# Designing a nanobody against a DnaD domain protein

The target is a DnaD domain protein from Eubacteriales, and the sequence considered here may represent a single domain of it. The binding site lies near the N-terminus of this sequence, across two helical segments and their adjoining loops.

Target sequence: MYSKVIEFYLKKINSTASFSEVKLIDSYIDEMEEDLIIEAMNITIKNNKANTRYATRYIKAILDNWLNENITTLKQYRSKGGEQNARDEPTKRSFKKGYGTKI

The binder is a nanobody (VHH) of 118 residues.

Starting sequence: QVQLQESGGGLVQAGGSLRLSCAASGYTFSIIITGWYRQAPGKEREFVAAILGSGSTWYADSVKGRFTISRDNAKNTVYLQMNSLKPEDTAVYYCAALARIRRSYLYWGQGTQVTVSS

Modelled complex:
């Protein structure tokens, strides 16, 4: 089956991705709306992290933070202050808490 | 579970051609990406070529222009056409696929030997 997330990721974010990196990105398709995953990729581009060695880690941090806050759709993201006041940047809090066990 | 079966390897003289096949079978699944890796004796496994579900293709620089990856969706089979073969192409060629059943998993075939003699 075709996935626009994986095509966008390889084309715009990480043209040298390993199969393991592709697998990581694919794992989020079961957890959240594809358009929201693409929004994280747009944020990655806007913050000049695309095509760097940190691109996939940067996306992962955004997506994990949104999952921890129960944001799984683009509508939810935008209604919680998305574009202007979003936590587009990964935060140290998301790395320390082990959050997300009981959603 | 997805199973990958390679075929088409063999012995060929330099300048010759081979076509490898990778047939996928198993439970209901969707293929995200299928590709080929190769490993020569004493060397690390290296990427050769891949094809996405969309049909987009990617090649290692060392094979670009000589190898072509393609897919037959009706047969769930991916092909690697290898032209202008060189002794340096001698390796075991492995099919690999990232396939989704419930979640995605990386699957490998058993490998098929390609030997290019000078």
């Amino acid at each position: 089956m075709y996935s626009k997330v994986i095509e966008f990721y390889l084309k715009k974010i990480n043209s040298t991705a390993s199969f393991s990196e592709v697998k990581l990105i694919d794992s989020y398709i079961d957890e959240m709306e594809e358009d929201l995953i693409i929004e994280a990729m747009n944020i990655t581009i806007k913050n000049n992290k695309a095509n760097t060695r940190y691109a996939t880690r940067y996306i992962k941090a955004i997506l994990d933070n949104w999952l921890n806050e129960n944001i799984t759709t683009l509508k939810q993201y935008r209604s919680k202050g998305g574009e202007q006041n979003a936590r587009d940047e990964p935060t140290k809090r998301s790395f320390k808490k082990g959050y997300g066990t009981k959603i | 579970q997805v199973q990958l079966q390679e075929s088409g390897g063999g012995l060929v003289q330099a300048g010759g051609s081979l076509r490898l096949s990778c047939a996928a079978s198993g439970y209901t699944f969707s293929i995200i990406i299928t590709g080929w890796y190769r490993q020569a004796p004493g060397k690390e496994r290296e990427f050769v070529a891949a094809i996405l579900g969309s049909g987009s293709t990617w090649y290692a620089d060392s094979v670009k222009g000589r190898f072509t990856i393609s897919r037959d969706n009706a047969k769930n089979t991916v092909y690697l056409q290898m032209n202008s073969l060189k002794p340096e192409d001698t390796a075991v060629y492995y099919c690999a696929a990232l396939a989704r059943i419930r979640r995605s998993y990386l699957y490998w075939g058993q490998g098929t030997q390609v030997t290019v003699s000078s």

Nothing described here is measured: every structure and every effect on binding is a computed prediction. Residues are numbered sequentially along each chain, without an antibody numbering scheme.

In the starting model, the target's Phe19 is surrounded by binder residues Ile33, Tyr37, Ala50, Ala96 and Leu106, drawn from the framework and all three complementarity-determining regions (CDRs). CDR2 also meets the target's Tyr2, Glu7 and Leu10, while CDR3 reaches Val22, Lys23, Asp26 and Asp30. Each variant is made from, and compared with, the best design so far, called the baseline.

## CDR1 and CDR2 near the target's N-terminus

According to the model, the CDR2 mutation S54N probably does little to alter affinity. Asparagine, like serine, rests against the target's Tyr2 and hydrogen-bonds to Glu7. Either small polar side chain appears able to fill this role, and the baseline keeps Ser54.

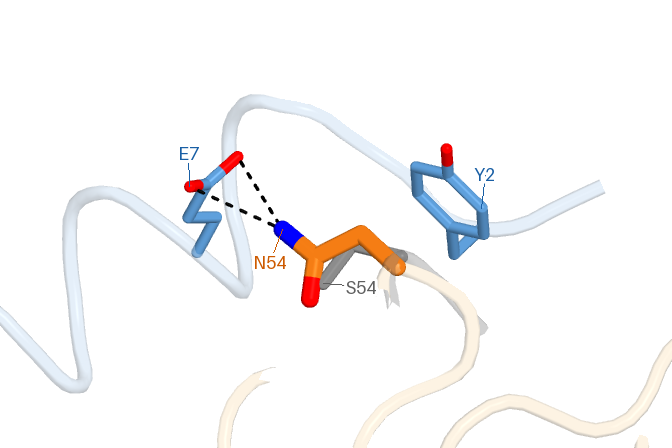
S54N beside the target's Tyr2 and Glu7, with the old side chain in gray, the new one in orange and target residues in blue. Here and below, any dashes link polar atoms that lie close in one sampled model; the discussion ignores those that don't recur across predictions.

The predicted affinity conferred by F29S, in CDR1, exceeds that of the baseline. Phe29 has no stable contact with the target, and serine only grazes Met1. The new interactions arise elsewhere: the binder's Ile31 forms a main-chain hydrogen bond with the backbone of Met1, Arg100 packs against that same target residue, and the framework's Phe47 meets Phe19. Removing the bulky ring may let CDR1 settle closer to the target's N-terminus. F29S is carried forward.

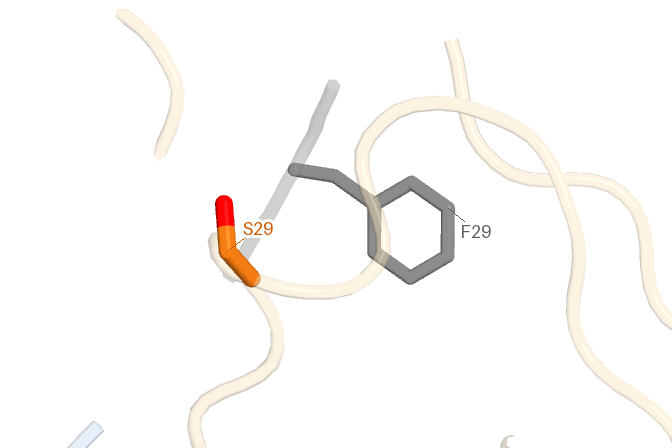
F29S, with the old binder superimposed on the new pose and no target residue near enough to draw.

## The surroundings of target residues Phe19 to Asp26

The sequence containing G35P, in CDR1, is predicted to bind far more loosely. Gly35 lies at the fringe of the target's Phe19, and with proline the model finds no reliable arrangement of the complex. Proline restricts the backbone and removes an amide hydrogen, so it may distort the strand that positions the binder's Ile33 and Tyr37 around Phe19. Glycine stays.

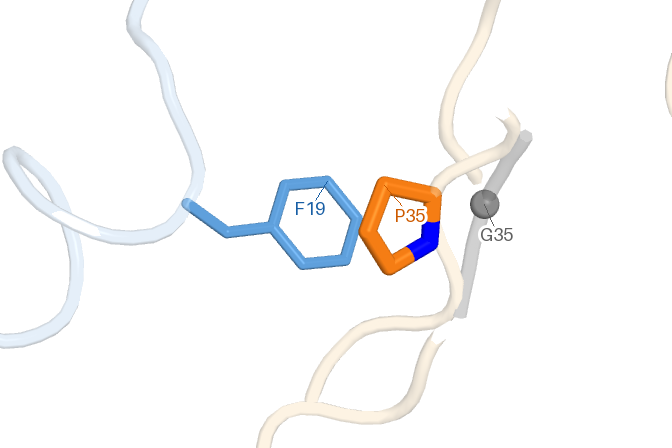
G35P near the target's Phe19, with the variant superimposed on the earlier design's pose.

Relative to the baseline, L98Y in CDR3 greatly weakens the modelled association. Leu98 lies against the target's Val22 and Lys23, whose aliphatic portions suit a nonpolar partner. The tyrosine variant cannot be placed with confidence, so its contacts are unknown, but a long, rigid phenol may be too large for this space. The mutation is discarded.

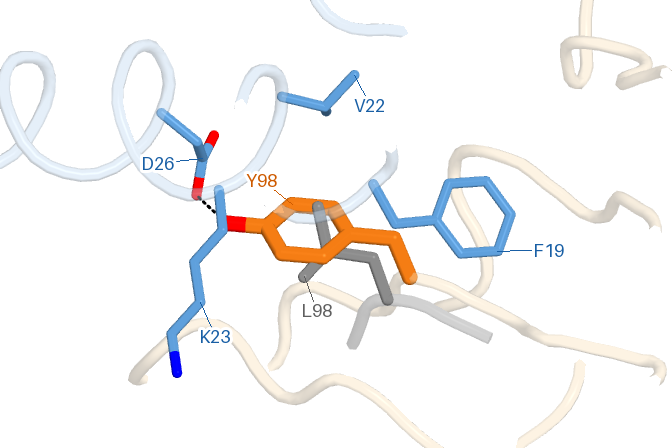
L98Y with the target's Phe19, Val22, Lys23 and Asp26.

The paired CDR3 mutations S104Q and L106R sharply weaken predicted affinity. In the baseline, Ser104 hydrogen-bonds to the target's Asp26 and Leu106 helps enclose Phe19; the variant yields no dependable binding geometry. Placing a charge beside Phe19 is a plausible cause, although its effect cannot be separated from that of the longer glutamine. Neither mutation is kept.

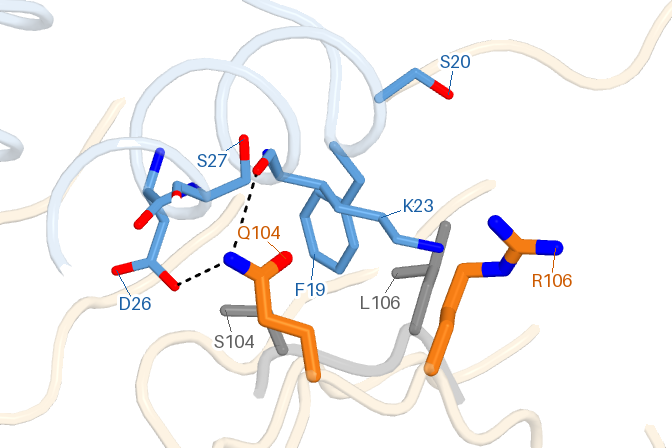
S104Q and L106R with the target's Phe19, Ser20, Lys23, Asp26 and Ser27.

If the binder acquires S104N alone, the complex is expected to be about as stable as before. Asparagine preserves the hydrogen bond to the target's Asp26, packs against Lys23 and bonds to its backbone. The binder's Trp58 also gains contacts with Thr16 and Ala17. These additions bring no evident benefit, perhaps because new polar contacts must repay the cost of displacing water. Ser104 remains.

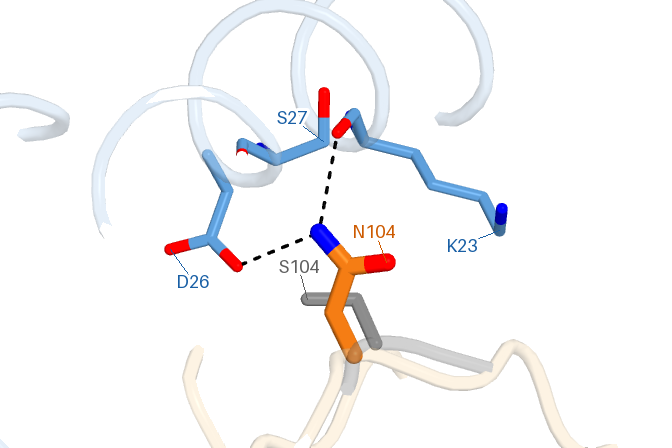
S104N with the target's Lys23, Asp26 and Ser27.

In the model, L98F probably lowers affinity. Phenylalanine retains leucine's contacts with the target's Val22 and Lys23 and extends to Phe19 and Asp26, but the binder's Phe47 and Ala50 both lose their hold on Phe19. Together with the more severe result for tyrosine, this suggests that an aromatic ring here disturbs the neighbouring packing. The baseline keeps Leu98.

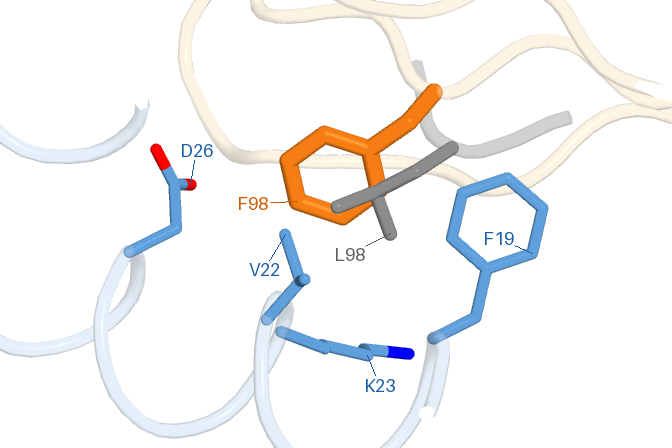
L98F with the target's Phe19, Val22, Lys23 and Asp26.

## The CDR2 and CDR3 flanks

The computed affinity with Y59K, in CDR2, roughly equals that of the baseline. Tyr59 only brushes the target's Thr16, and lysine makes no persistent contact. Tolerance of so different a side chain is consistent with a peripheral position. Tyr59 is retained.

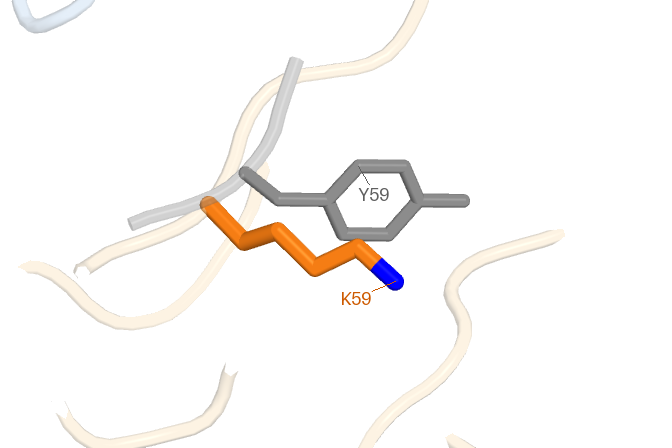
Y59K, with no target residue near enough to draw.

The sequence combining S54Y in CDR2 with R100I in CDR3 is predicted to bind much more loosely. In the baseline, Ser54 hydrogen-bonds to the target's Glu7, while Arg100 lies against Met1 and forms a salt bridge with Asp26. No credible pose emerges for the variant. Isoleucine cannot form the salt bridge, and tyrosine may crowd the space by Tyr2 and Glu7, so either could be responsible. Both are set aside.

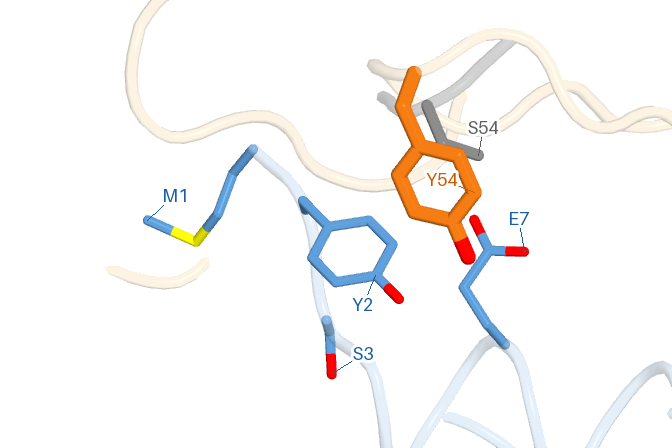
S54Y with the target's Met1, Tyr2, Ser3 and Glu7, the variant superimposed on the earlier design's pose.

Compared with the baseline, W58L in CDR2 leaves the modelled association essentially unaltered. Tryptophan covers the target's Leu10, Lys11 and Ser15, whereas leucine reaches only Leu10. The binder's Phe47 loses contact with Phe19, but the backbones of Gly53 and Ser54 gain hydrogen bonds to Glu7. Nonpolar contact with Leu10 may supply much of this position's value, or the new bonds may offset the losses. Trp58 stays in the baseline.

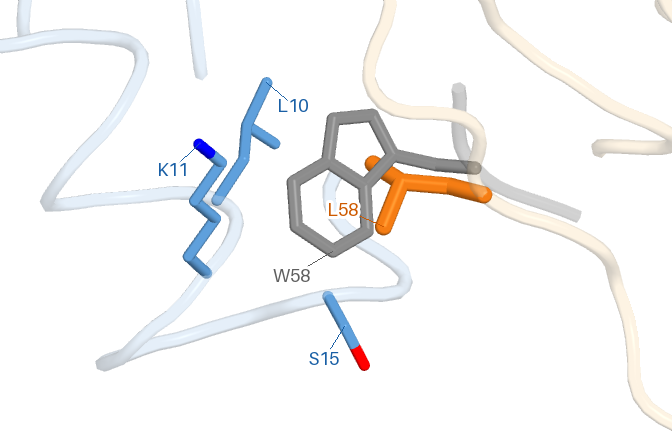
W58L with the target's Leu10, Lys11 and Ser15.

W58Q, combined with R103G in CDR3, weakens predicted affinity. Glutamine keeps contact with the target's Ser15 but gives up Leu10 and Lys11, while binder position 103 only skims Asp30 before and after. The changes elsewhere resemble those seen with leucine, which points to the loss of Leu10 packing as a possible cause. However, R103G also removes a positive charge near an acidic residue and may loosen CDR3. The pair is not adopted.

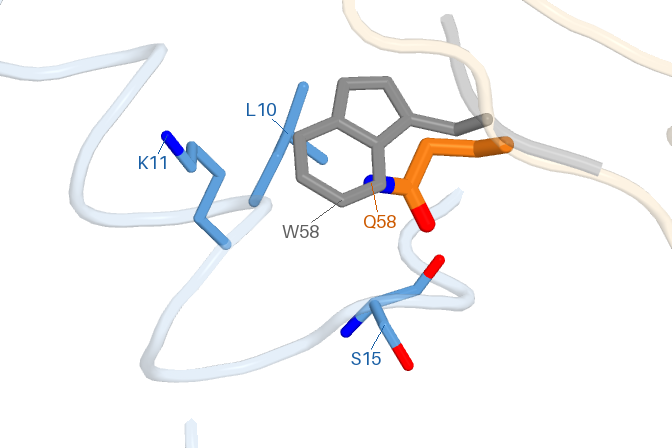
W58Q with the target's Leu10, Lys11 and Ser15.

## Packing along the target's first helix

With I32L in CDR1, the complex is expected to be more stable. In the baseline, Ile32 makes only glancing contact with the target's Met1 and Asp26. Leucine packs against Met1 and Ile6, and the binder's Trp58 gains contact with Thr16. Because the two side chains are isomers, the benefit probably comes from shape: branching farther from the backbone seems to fit this nonpolar patch better. I32L joins F29S in the baseline.

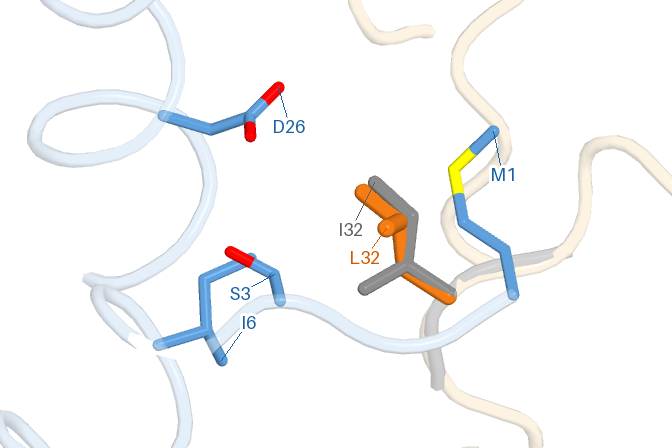
I32L with the target's Met1, Ser3, Ile6 and Asp26.

The model indicates that W58F probably boosts affinity. In the current baseline, tryptophan rests on the target's Leu10 and Thr16; phenylalanine instead covers Leu10, Lys11 and Ser15, although the binder's Ile33 loses contact with Val22. The smaller ring may sit more snugly, but tryptophan reaches the same residues in an earlier baseline, so contacts alone do not explain the gain. W58F is carried forward.

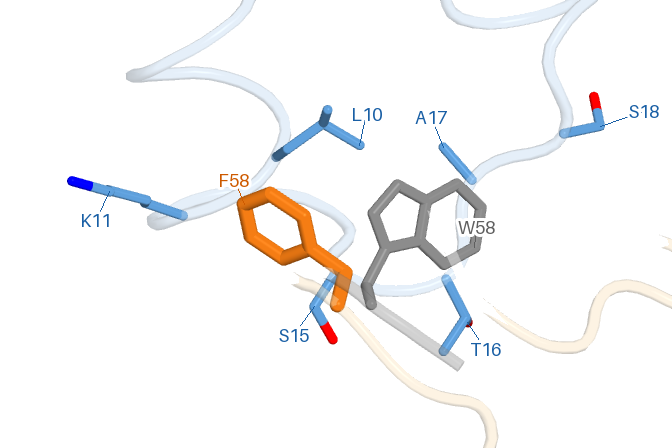
W58F with the target's Leu10, Lys11 and Ser15 to Ser18.

## Between the target's Met1 and Asp26

The predicted affinity conferred by R100H falls far below that of the baseline. Arginine packs against the target's Met1 and forms a salt bridge with Asp26. Histidine contacts Asp26 and hydrogen-bonds to both Asp26 and Asp30, but it is shorter, mostly uncharged at neutral pH, and no longer reaches Met1. This position appears to need length and positive charge, a reading also compatible with the variant containing R100I. Arg100 is kept.

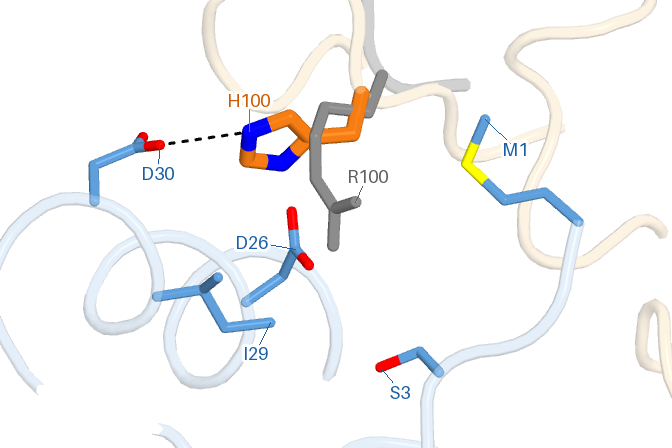
R100H with the target's Met1, Ser3, Asp26, Ile29 and Asp30.

The sequence containing L32T binds far more loosely in the model. Threonine still touches the target's Met1 but exchanges Ile6 for Ser3. The binder's Ser56 loses its hydrogen bond to Glu7, and new contacts from Ser54, Leu98 and Arg100 do not compensate. Threonine branches close to the backbone, as isoleucine does, and is also smaller and more polar, which may explain its poor fit. Leu32 remains.

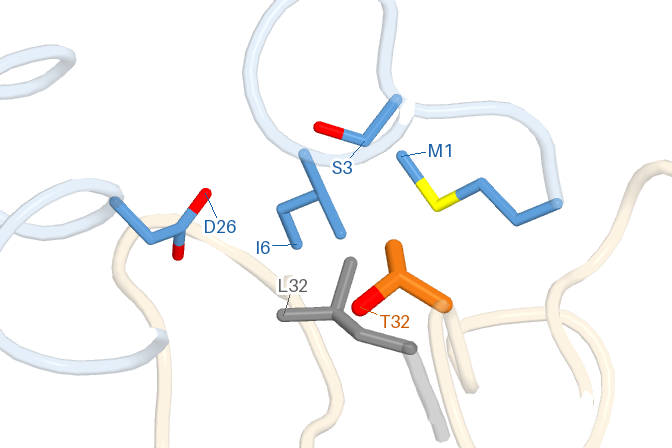
L32T with the target's Met1, Ser3, Ile6 and Asp26.

## CDR1 and CDR2 across the target's Met1 to Phe19

Relative to the baseline, T34I in CDR1 and G53T in CDR2 together strengthen the predicted association. Binder position 34 stays at the margin of the target's Phe19. Where Gly53 scarcely reaches the target's Met1, threonine packs against it and hydrogen-bonds to its backbone, as suits a side chain bearing both a methyl and a hydroxyl group. The binder's Ser29 also gains a main-chain hydrogen bond with Met1. The visible changes centre on Met1, but neither mutation is tested alone, and Ile34 could contribute indirectly. Both enter the baseline.

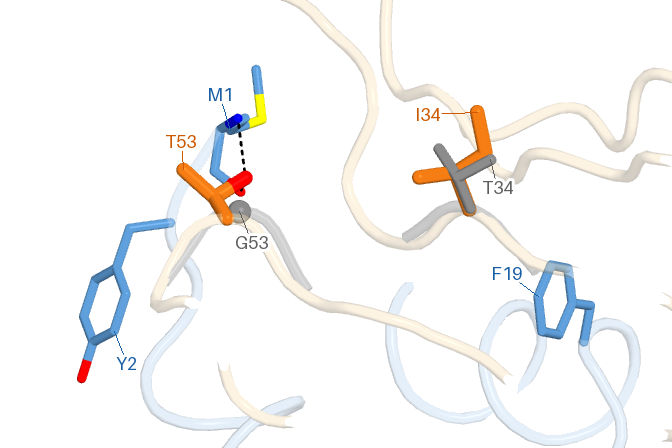
G53T and T34I with the target's Met1, Tyr2 and Phe19.

The combination of T53S and F58G greatly weakens computed affinity. Serine preserves threonine's interactions with the target's Met1, whereas glycine gives up the ring's packing against Leu10, Lys11 and Ser15. The binder's Phe47 also parts from Thr16, and Ser56 loses its hydrogen bond to Glu7. Loss of the ring is the likelier cause, though a cost from T53S cannot be excluded. The baseline is unchanged.

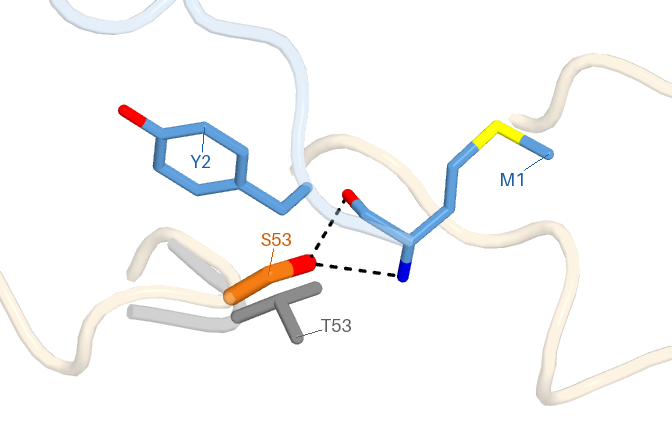
T53S with the target's Met1 and Tyr2.

If the binder instead acquires T53S with F58R, the complex is expected to be less stable than the baseline. Arginine keeps contact with the target's Leu10 and hydrogen-bonds to the backbones of Ser15 and Ala17, while Ser53 again engages Met1. However, the binder's Ser56 loses its bonds to Glu7 and Lys11, and Phe47 leaves Thr16. This variant differs from the preceding one only at position 58, so its milder loss favors arginine over glycine, perhaps because its aliphatic stem partly replaces the ring. Neither mutation is retained.

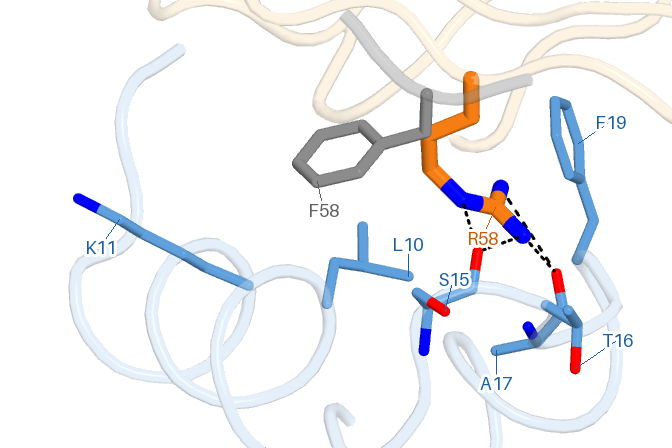
F58R with the target's Leu10, Lys11, Ser15, Thr16, Ala17 and Phe19.

## The interface as a whole

The best design carries F29S, I32L, T34I, G53T and W58F. It is predicted to bind far better than the starting nanobody, and its interface is modelled with confidence.

Final sequence: QVQLQESGGGLVQAGGSLRLSCAASGYTSSILIIGWYRQAPGKEREFVAAILTSGSTFYADSVKGRFTISRDNAKNTVYLQMNSLKPEDTAVYYCAALARIRRSYLYWGQGTQVTVSS

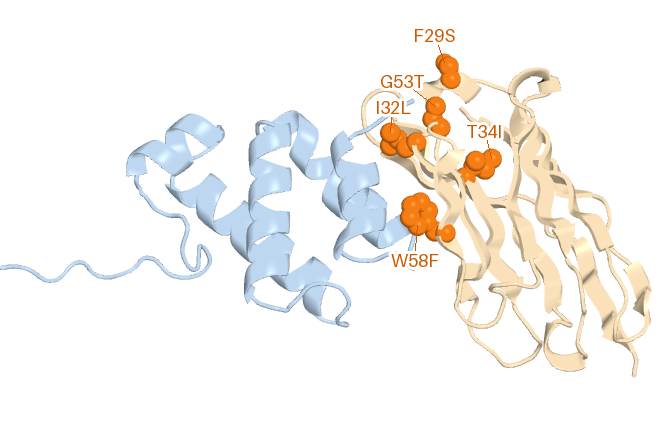
The whole final complex, with the target in pale blue, the binder in pale orange and side chains that differ from the start as orange spheres.

The predictions favor a binder that encloses the target's Phe19 in largely nonpolar side chains, here Ile33, Tyr37, Phe47, Ala50, Ala96 and Leu106, with Gly35 nearby and an aliphatic Leu98 against Val22 and Lys23. They also favor close engagement of the target's Met1: a small Ser29, backbone hydrogen bonds from CDR1, Leu32 reaching across to Ile6, and Thr53, whose benefit is seen only together with Ile34.

At binder position 58, the preference is for hydrophobic packing against the target's Leu10, with phenylalanine the best of the residues tried. The target's acidic residues are best served by small hydrogen-bond donors at binder positions 54 and 56 for Glu7, and by Arg100 with serine or asparagine at 104 for Asp26.

The models disfavor proline at binder position 35, aromatic rings at 98, threonine at 32 and histidine at 100. Paired mutations argue less directly against glycine, glutamine or arginine at 58, and against S54Y, R100I, S104Q and L106R individually. Throughout, added contacts alone do not ensure a predicted gain; the favored side chains are those that fit while preserving the packing around the target's Met1, Leu10 and Phe19 and the salt bridge to Asp26.